# A nanobody against a putative DNA-binding protein from Streptomyces

The target is a putative DNA-binding protein from Streptomyces.

Target sequence: MRSDLGAGSSAIAAFFGKEGVAGIFSAVDALDLTMTQVRVLHHAAEADPELSGKEAAESVVMSMAAVSRAVDSLVRRGYLERREDLVDRRMKGITECGRRAIRYSEAVHRDMIDRFVEALPSAERERLAAALAPLMERPEIASRLPRPQSGA

Starting nanobody, numbered sequentially along the chain: EVQLLESGGGEVQPGGSLRLSCAASGFTLSGYYMSWYRQAPGKQREWVSIIVGSRYTDYAESVKGRFTISRDNAKNTLYLQMSSLRAEDTAVYYCARSPPLPGPPLDEKYVDYWGQGTLVTVKP

The two are predicted to dock like this:
Amino acid sequence: MRSDLGAGSSAIAAFFGKEGVAGIFSAVDALDLTMTQVRVLHHAAEADPELSGKEAAESVVMSMAAVSRAVDSLVRRGYLERREDLVDRRMKGITECGRRAIRYSEAVHRDMIDRFVEALPSAERERLAAALAPLMERPEIASRLPRPQSGA
Amino acid sequence: EVQLLESGGGEVQPGGSLRLSCAASGFTLSGYYMSWYRQAPGKQREWVSIIVGSRYTDYAESVKGRFTISRDNAKNTLYLQMSSLRAEDTAVYYCARSPPLPGPPLDEKYVDYWGQGTLVTVKP
């Protein structure tokens, strides 16, 4: 029974990962962005208000050249903007257009998960919720929950 | 055939409220990502709000806290509840449909159907 739980948990994680990846790739295609550009954009949103090219390369574990090309593309598309607050290094900030693109991508992913949960029979949904409840109290998991009442 | 028909526009005093409706036919609203746009005289059309799936909504900063997007799946109708209206909210408001998952970005060039628009005028 406990060995079955580990295998079952892994299968569920793989299913949601595969479905989530498909949703991300579909949103990336609609936005005409590469995965490198998506990763840089997400880090720019976290670094708000500004992200340097060096910080971006360190955050995504990529060369400065690859990050520079991604940043240039994101600026050209209007998702990032150049900030000239520092003479020798140009800082980049996410635009409102970039923030909306991220929120949209995240909403698409969450919608896919919501539809899966809503398709479960109510008894199974209740058992799943009860099983997940104590896990949601763990700090490393609880910190990933959206804040109640805001924008939800 | 797909149609989007907006209604509920009109004249209102500053601080007033209106509810816009968008009756959809030829498709099921809940299967698409629905949004509102607006265009003030002499300006470019701008995004106002979007509803994604059953519970995710988002708003332009200029209307956040004052406007609420919702839908009634039984009536196949999208709504925009507008409150605390200001002169700068004067515009033609458009209902917009975007393809289902995987949906297009929040760029209006990926809207596949527009309504005819309904005029909202906030008197000075």

All structures and effects on binding are computational judgments drawn from a predicted interface, and none is measured.

## The CDR3 loop and the surface around target Y104

Step 1 is P104→G in the binder's CDR3, where the proline's backbone forms a hydrogen bond with target Y104. With this change, the binder is predicted to bind more strongly than the starting design. Glycine keeps the hydrogen bond, while binder P102 loses its contact with target S26. No added contact explains the gain, though a freer backbone may let this version of the loop settle more comfortably. G104 is carried forward.

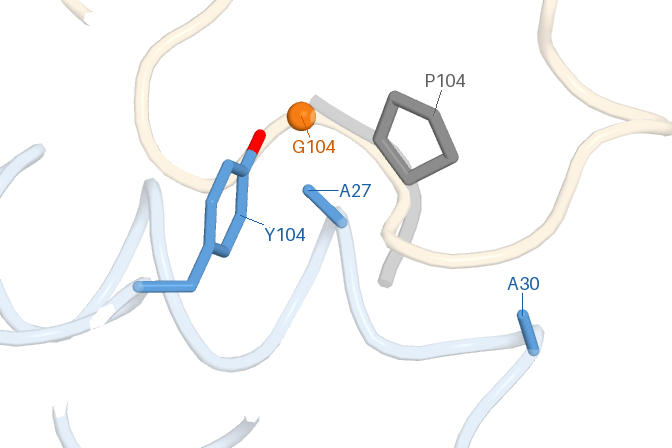
P104→G near target A27, A30 and Y104, with the old side chain in gray, the new one in orange and target residues in blue. These views use one predicted model apiece and draw its polar contacts as dashes; the text counts only contacts that most of the models share.

Step 2, G103→V, alters the neighboring CDR3 glycine, which only grazes target Y104. This variant is predicted to underperform the best design so far, and G103 stays. Valine reaches target A27 and L31, but the binder shifts: its Y56 trades target R110 for R103 and Y104, and its D58 and E61 lose packing contacts. The rearrangement may cost more than the new hydrophobic contacts return.

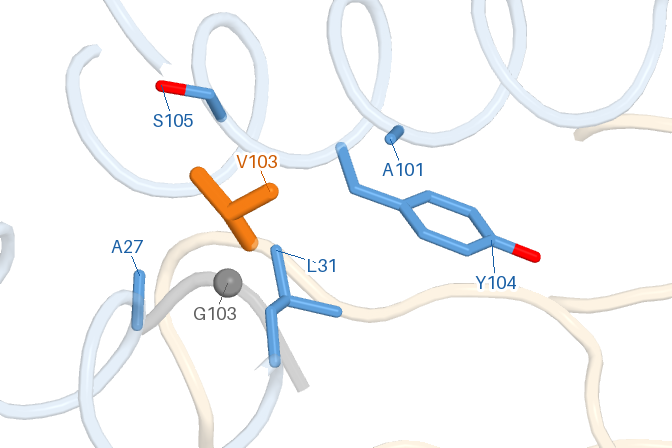
G103→V among target A27, L31, A101, Y104 and S105, with the old binder laid onto the new pose.

Step 3 is Y33→F in CDR1. The tyrosine rests against target V108 and forms a hydrogen bond with target D111. The computed association is strongly disfavored relative to the best design so far, and the change is dropped. The variant cannot be placed reliably on the target. Since phenylalanine lacks only the hydroxyl, the bond to the D111 carboxylate is probably an important anchor.

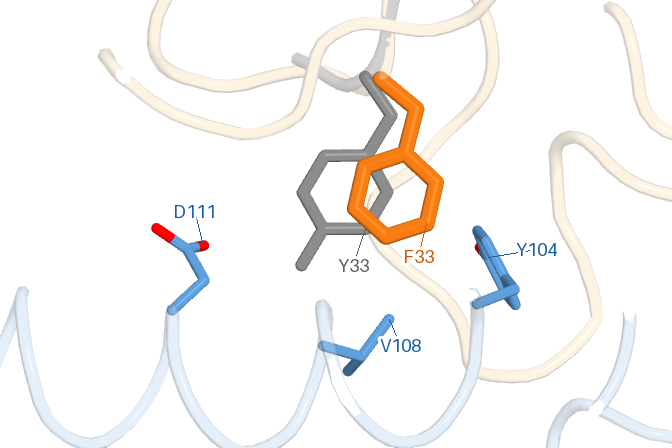
Y33→F beside target Y104, V108 and D111, with the variant laid onto the earlier design's pose.

Step 4, V52→D, replaces a CDR2 valine nestled against target Y104, A107 and V108. So changed, the binder is expected to bind far less strongly, and V52 remains. No dependable binding geometry emerges. A likely reason is that aspartate must shed water to enter this largely nonpolar patch, with the negative charge of target D111 close by.

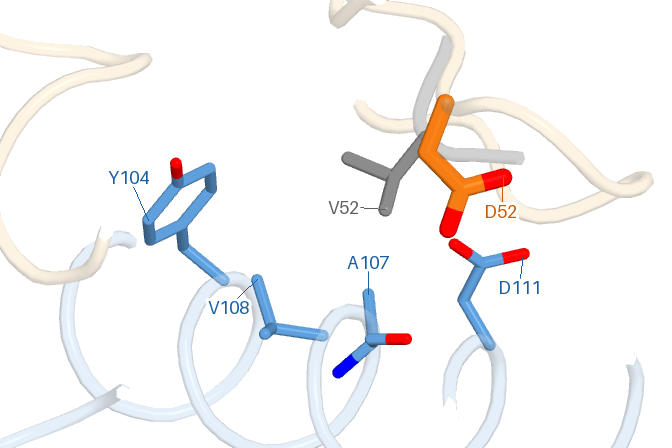
V52→D near target Y104, A107, V108 and D111, with the variant superimposed on the earlier design's pose.

Step 5 returns to CDR3 with G104→V, at the glycine whose backbone bonds to target Y104. The variant falls short of the best design so far in predicted binding, and glycine is kept. Its placement is uncertain, so contacts offer no explanation. Valine branches close to the backbone and may disfavor a turn that glycine or proline can accommodate.

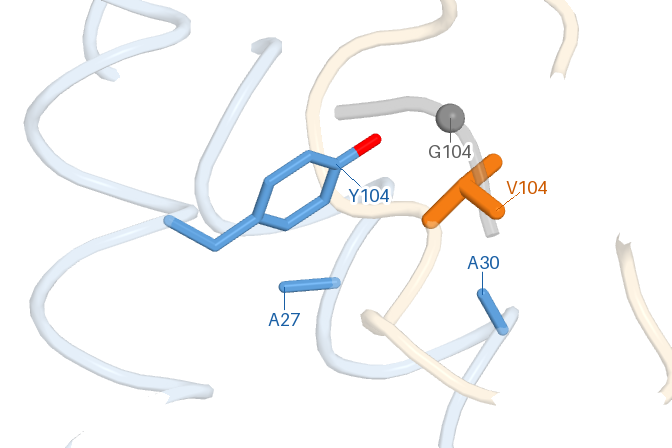
G104→V with target A27, A30 and Y104.

## In and around the CDR2 and CDR3 contacts

Step 6 is S54→D, at a CDR2 serine in slight contact with target D111 and E118. The modelled association is about on par with the best design so far, so S54 stays. The aspartate lies near the like charge of target E118, binder Y56 moves from target R110 to R103, and binder D58 and E61 lose some packing. Water may screen the repulsion at this edge of the interface.

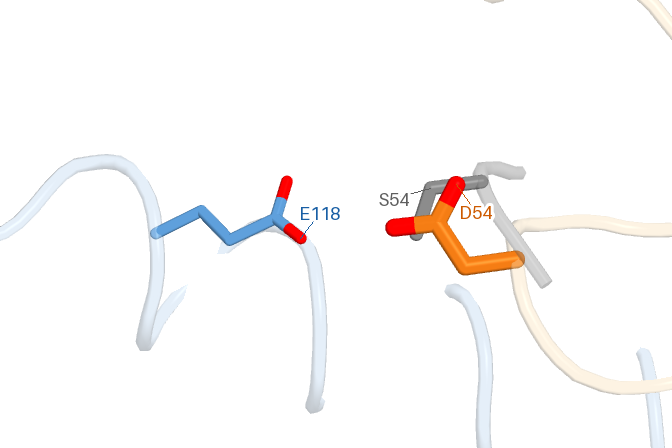
S54→D beside target E118.

Step 7, D107→L, concerns a CDR3 aspartate with no consistent target contact. With leucine here, the binder is predicted to bind less strongly, and the change is set aside. The complex becomes poorly defined, and no lost contact of the aspartate accounts for this. It may instead help shape the loop or keep it solvated.

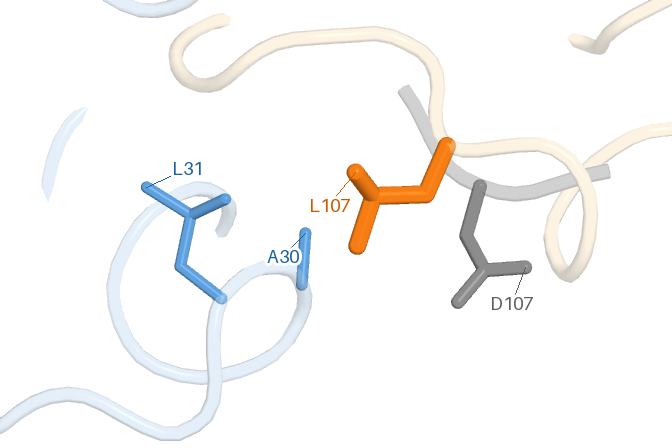
D107→L with target A30 and L31.

Step 8 combines Y33→F and G104→P. Binder Y33 meets target V108 and bonds to D111, while the backbone of binder G104 bonds to target Y104. The pair is computed to perform far below the best design so far, and neither change is kept. No reliable arrangement is found. Y33→F alone brings a large loss, so the missing hydroxyl could be enough, and the proline's share is unknown.

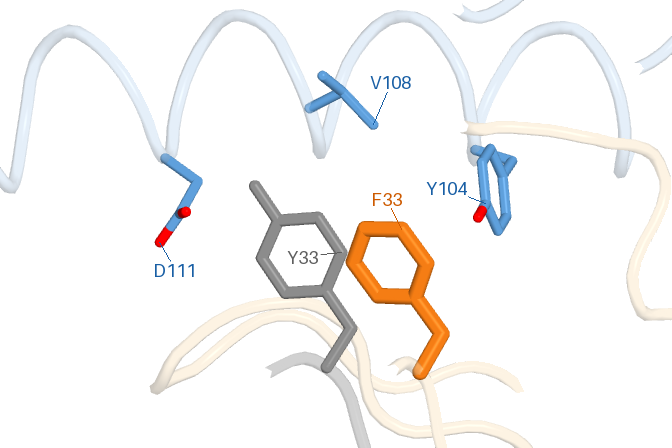
Y33→F with target Y104, V108 and D111.

Step 9 is G53→W in CDR2, where glycine just brushes target D111. Predicted association is heavily disfavored relative to the best design so far, which keeps G53. The model cannot settle on a bound position. A glycine this close to the target helix probably leaves too little room for an indole ring, and it may also permit a backbone shape that tryptophan resists.

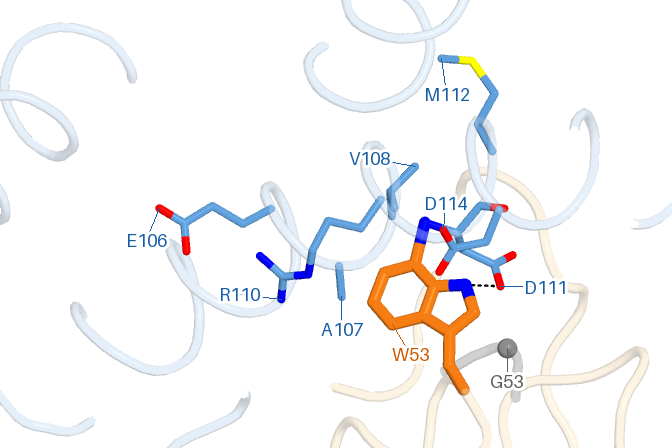
G53→W beside target E106, A107, V108, R110, D111, M112 and D114.

Step 10, V52→L, revisits the binder valine that lies against target Y104, A107 and V108. This binder is expected to bind much less strongly, and valine again stays. Although leucine is also hydrophobic, the variant has no trustworthy docking geometry. Together with the aspartate result, this suggests a snug site that selects for size and shape as well as nonpolar character.

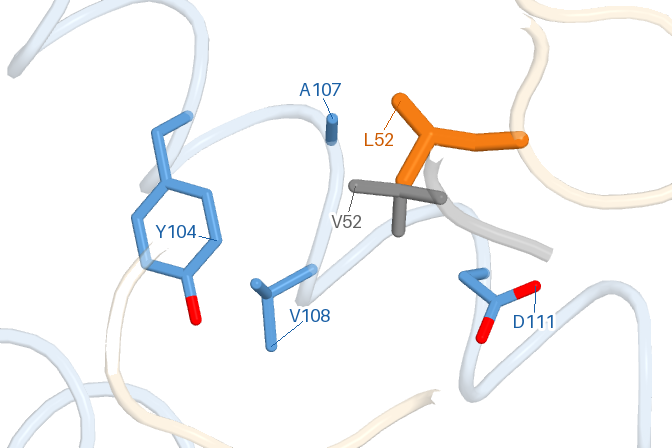
V52→L among target Y104, A107, V108 and D111.

Step 11 is P102→K, at a CDR3 proline that now makes no lasting contact with the target. The variant outperforms the best design so far in predicted binding, and K102 is carried forward. Its backbone forms a hydrogen bond with target Y104. Elsewhere, the backbone of binder G31 bonds to target R115, binder P100 meets that same arginine, and binder Y33 gains packing against target D111. The lysine forms no salt bridge, so the benefit may come from releasing the proline's constraint on the loop.

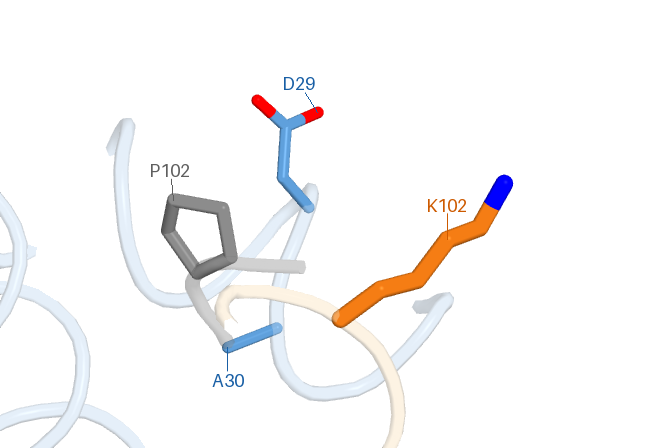
P102→K near target D29 and A30, with the old binder laid onto the new pose.

## The target arginines and the patch beside Y79

Step 12, D58→E, lengthens the CDR2 aspartate that forms a salt bridge with target R103. The computed association is far less favorable than for the best design so far, and D58 is retained. The charge is unchanged, yet the binder can no longer be positioned with confidence. The bridge probably depends on the reach of the shorter side chain.

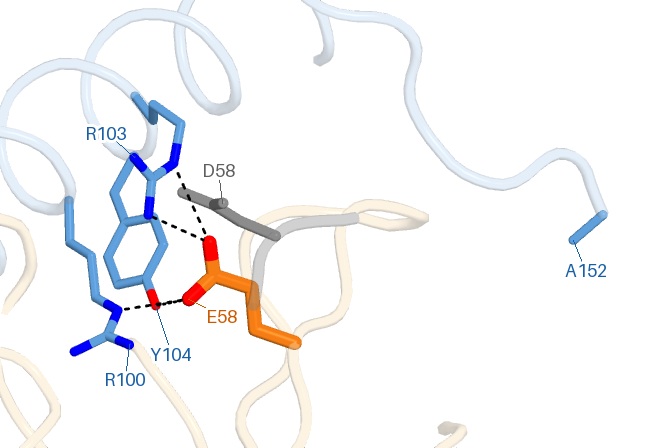
D58→E with target R100, R103, Y104 and A152.

Step 13 is D58→R, at the same partner of target R103. With arginine here, the binder is predicted to bind far more weakly, and the change is discarded. Again there is no well-defined complex. Reversing the charge removes the means of forming the bridge and likely adds repulsion from target R100 and R103. Both sign and length appear to matter at this position.

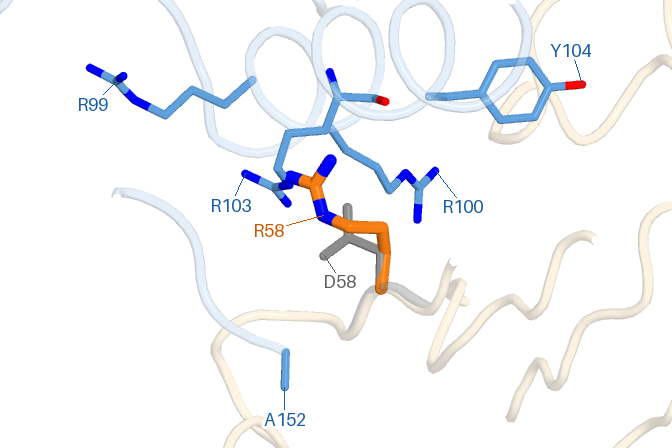
D58→R near target R99, R100, R103, Y104 and A152, with the variant laid onto the earlier design's pose.

Step 14, L106→Y, replaces a CDR3 leucine that sits against target Y79, C97 and R100. The variant roughly matches the best design so far in modelled binding, so leucine stays. Tyrosine still leans on target R100 and adds a hydrogen bond to its backbone, but gives up the packing with Y79 and C97. The gain and the loss plausibly cancel.

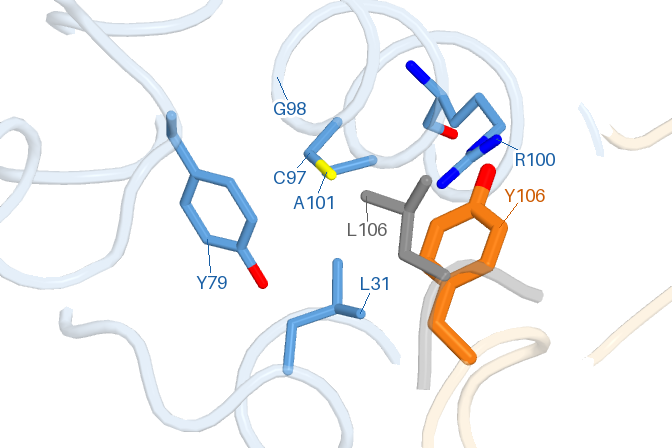
L106→Y among target L31, Y79, C97, G98, R100 and A101.

Step 15 is T57→G, at a CDR2 threonine without a persistent target contact. Predicted association is about level with the best design so far, and T57 is kept. Glycine makes no regular contact either. Although both of its neighbors in the binder engage the target, this side chain seems to contribute little.

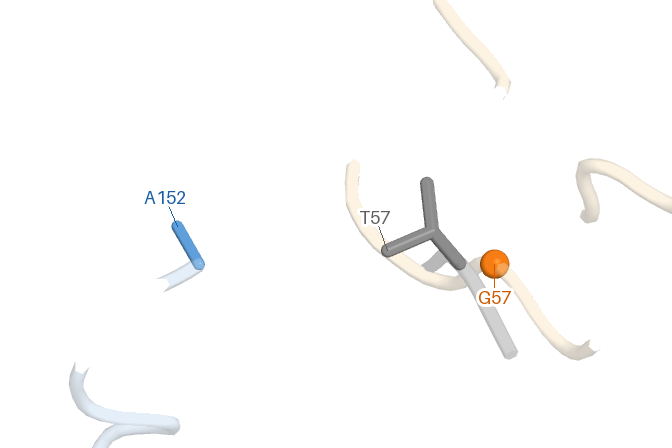
T57→G with target A152.

Step 16 pairs Y56→V in CDR2 with L106→S in CDR3. The tyrosine lies on target A107, and the leucine on target Y79, C97 and R100. With both changes, the binder is expected to bind far less strongly, and neither is adopted. Its position on the target is unresolved. Shrinking both side chains probably removes nonpolar contact at two separate sites, but their individual effects cannot be separated.

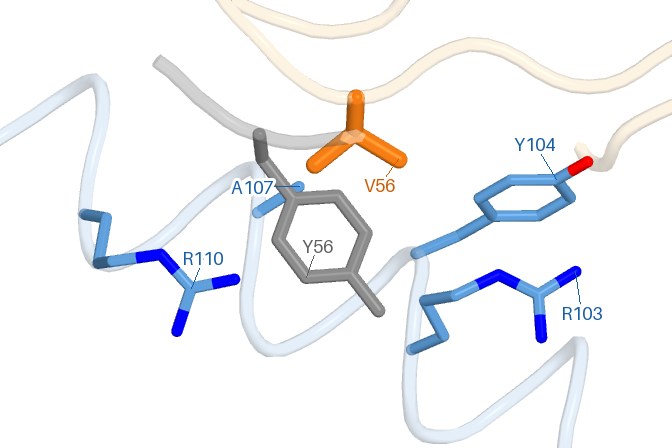
Y56→V beside target R103, Y104, A107 and R110.

Step 17 is R55→H in CDR2. The arginine forms a salt bridge with target D114 but also presses against target R110, another positive charge. The variant is predicted to outperform the best design so far, and H55 is carried forward. Histidine loses the bridge, keeps the contact with R110 and adds a hydrogen bond to it. Binder Y56 also gains packing with target Y104, and binder D58 with target R100. A mostly neutral ring likely relieves enough repulsion to outweigh the lost ion pair.

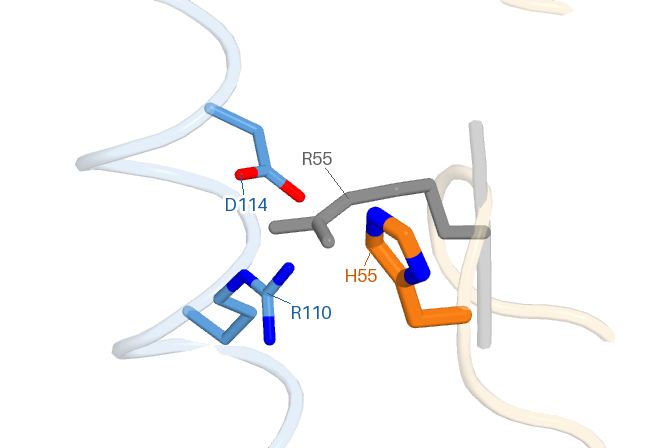
R55→H with target R110 and D114.

Step 18 combines G104→P and L106→W in CDR3. At this stage the glycine only skims target A30 and Y104, and the leucine makes light contact with target C97 and R100. The computed association is favored over the best design so far, and both changes are kept. Proline rests on target L31, while tryptophan contacts target L31, Y79, R100, A101 and Y104 and forms a hydrogen bond with Y79.

Elsewhere, the backbone of binder S30 bonds to target R115 as binder P100 loses contact with it. Binder V52 meets target D111, and framework K64 forms a salt bridge with target E96. The broad indole may fill the patch while proline steadies the loop, but neither change is tested alone in this background, so the credit belongs to the pair.

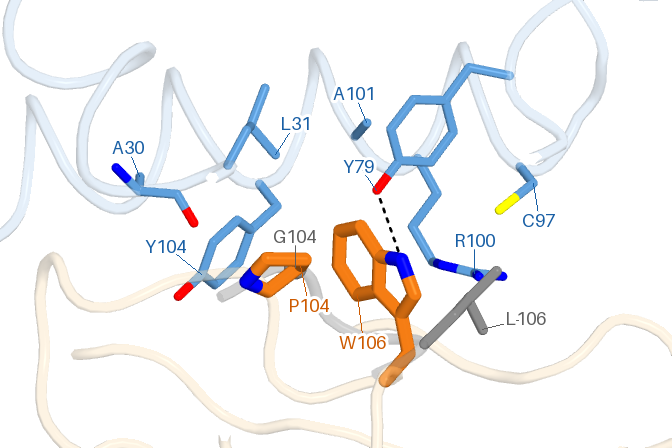
G104→P and L106→W among target A30, L31, Y79, C97, R100, A101 and Y104.

## The interface as a whole

The best design overall comes from step 18. It differs from the start by R55→H, P102→K and L106→W, with binder position 104 back at proline. It is predicted to bind far better than the starting design, and its interface is modelled with moderate confidence.

Final sequence: EVQLLESGGGEVQPGGSLRLSCAASGFTLSGYYMSWYRQAPGKQREWVSIIVGSHYTDYAESVKGRFTISRDNAKNTLYLQMSSLRAEDTAVYYCARSPPLKGPPWDEKYVDYWGQGTLVTVKP

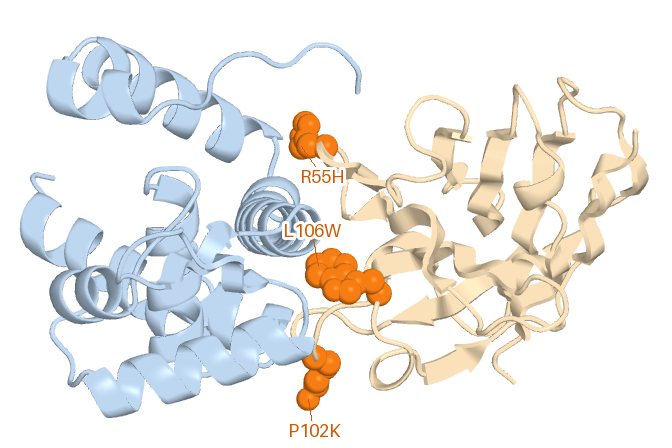
The whole final complex, with the target in pale blue, the binder in pale orange and side chains that differ from the start as orange spheres.

The predictions favor a binder that fits closely along the target's helical surface from R100 to R115. They call for tyrosine at binder position 33 to bond with target D111, a compact valine at 52 against target Y104 and A107, glycine at 53, and a short acid at 58 to pair with target R103. Binder Y56 adds aromatic contact along the same surface, and histidine is preferred to arginine at 55, beside target R110.

In CDR3, the predictions favor tryptophan at 106 together with proline at 104, covering the patch around target L31, Y79 and Y104. They also favor lysine over proline at binder position 102, probably for backbone freedom, and the retention of binder G103 and D107. Binder positions 54 and 57 each tolerate the one change tried, without predicted gain.

They weigh most heavily against removing the hydroxyl at binder position 33, adding charge or length at 52, crowding 53, lengthening the acid or reversing its charge at 58, and shrinking 56 and 106 together. Valine at binder position 103 or 104 is also disfavored. Near the center of this interface, even a chemically conservative change can carry a large predicted cost.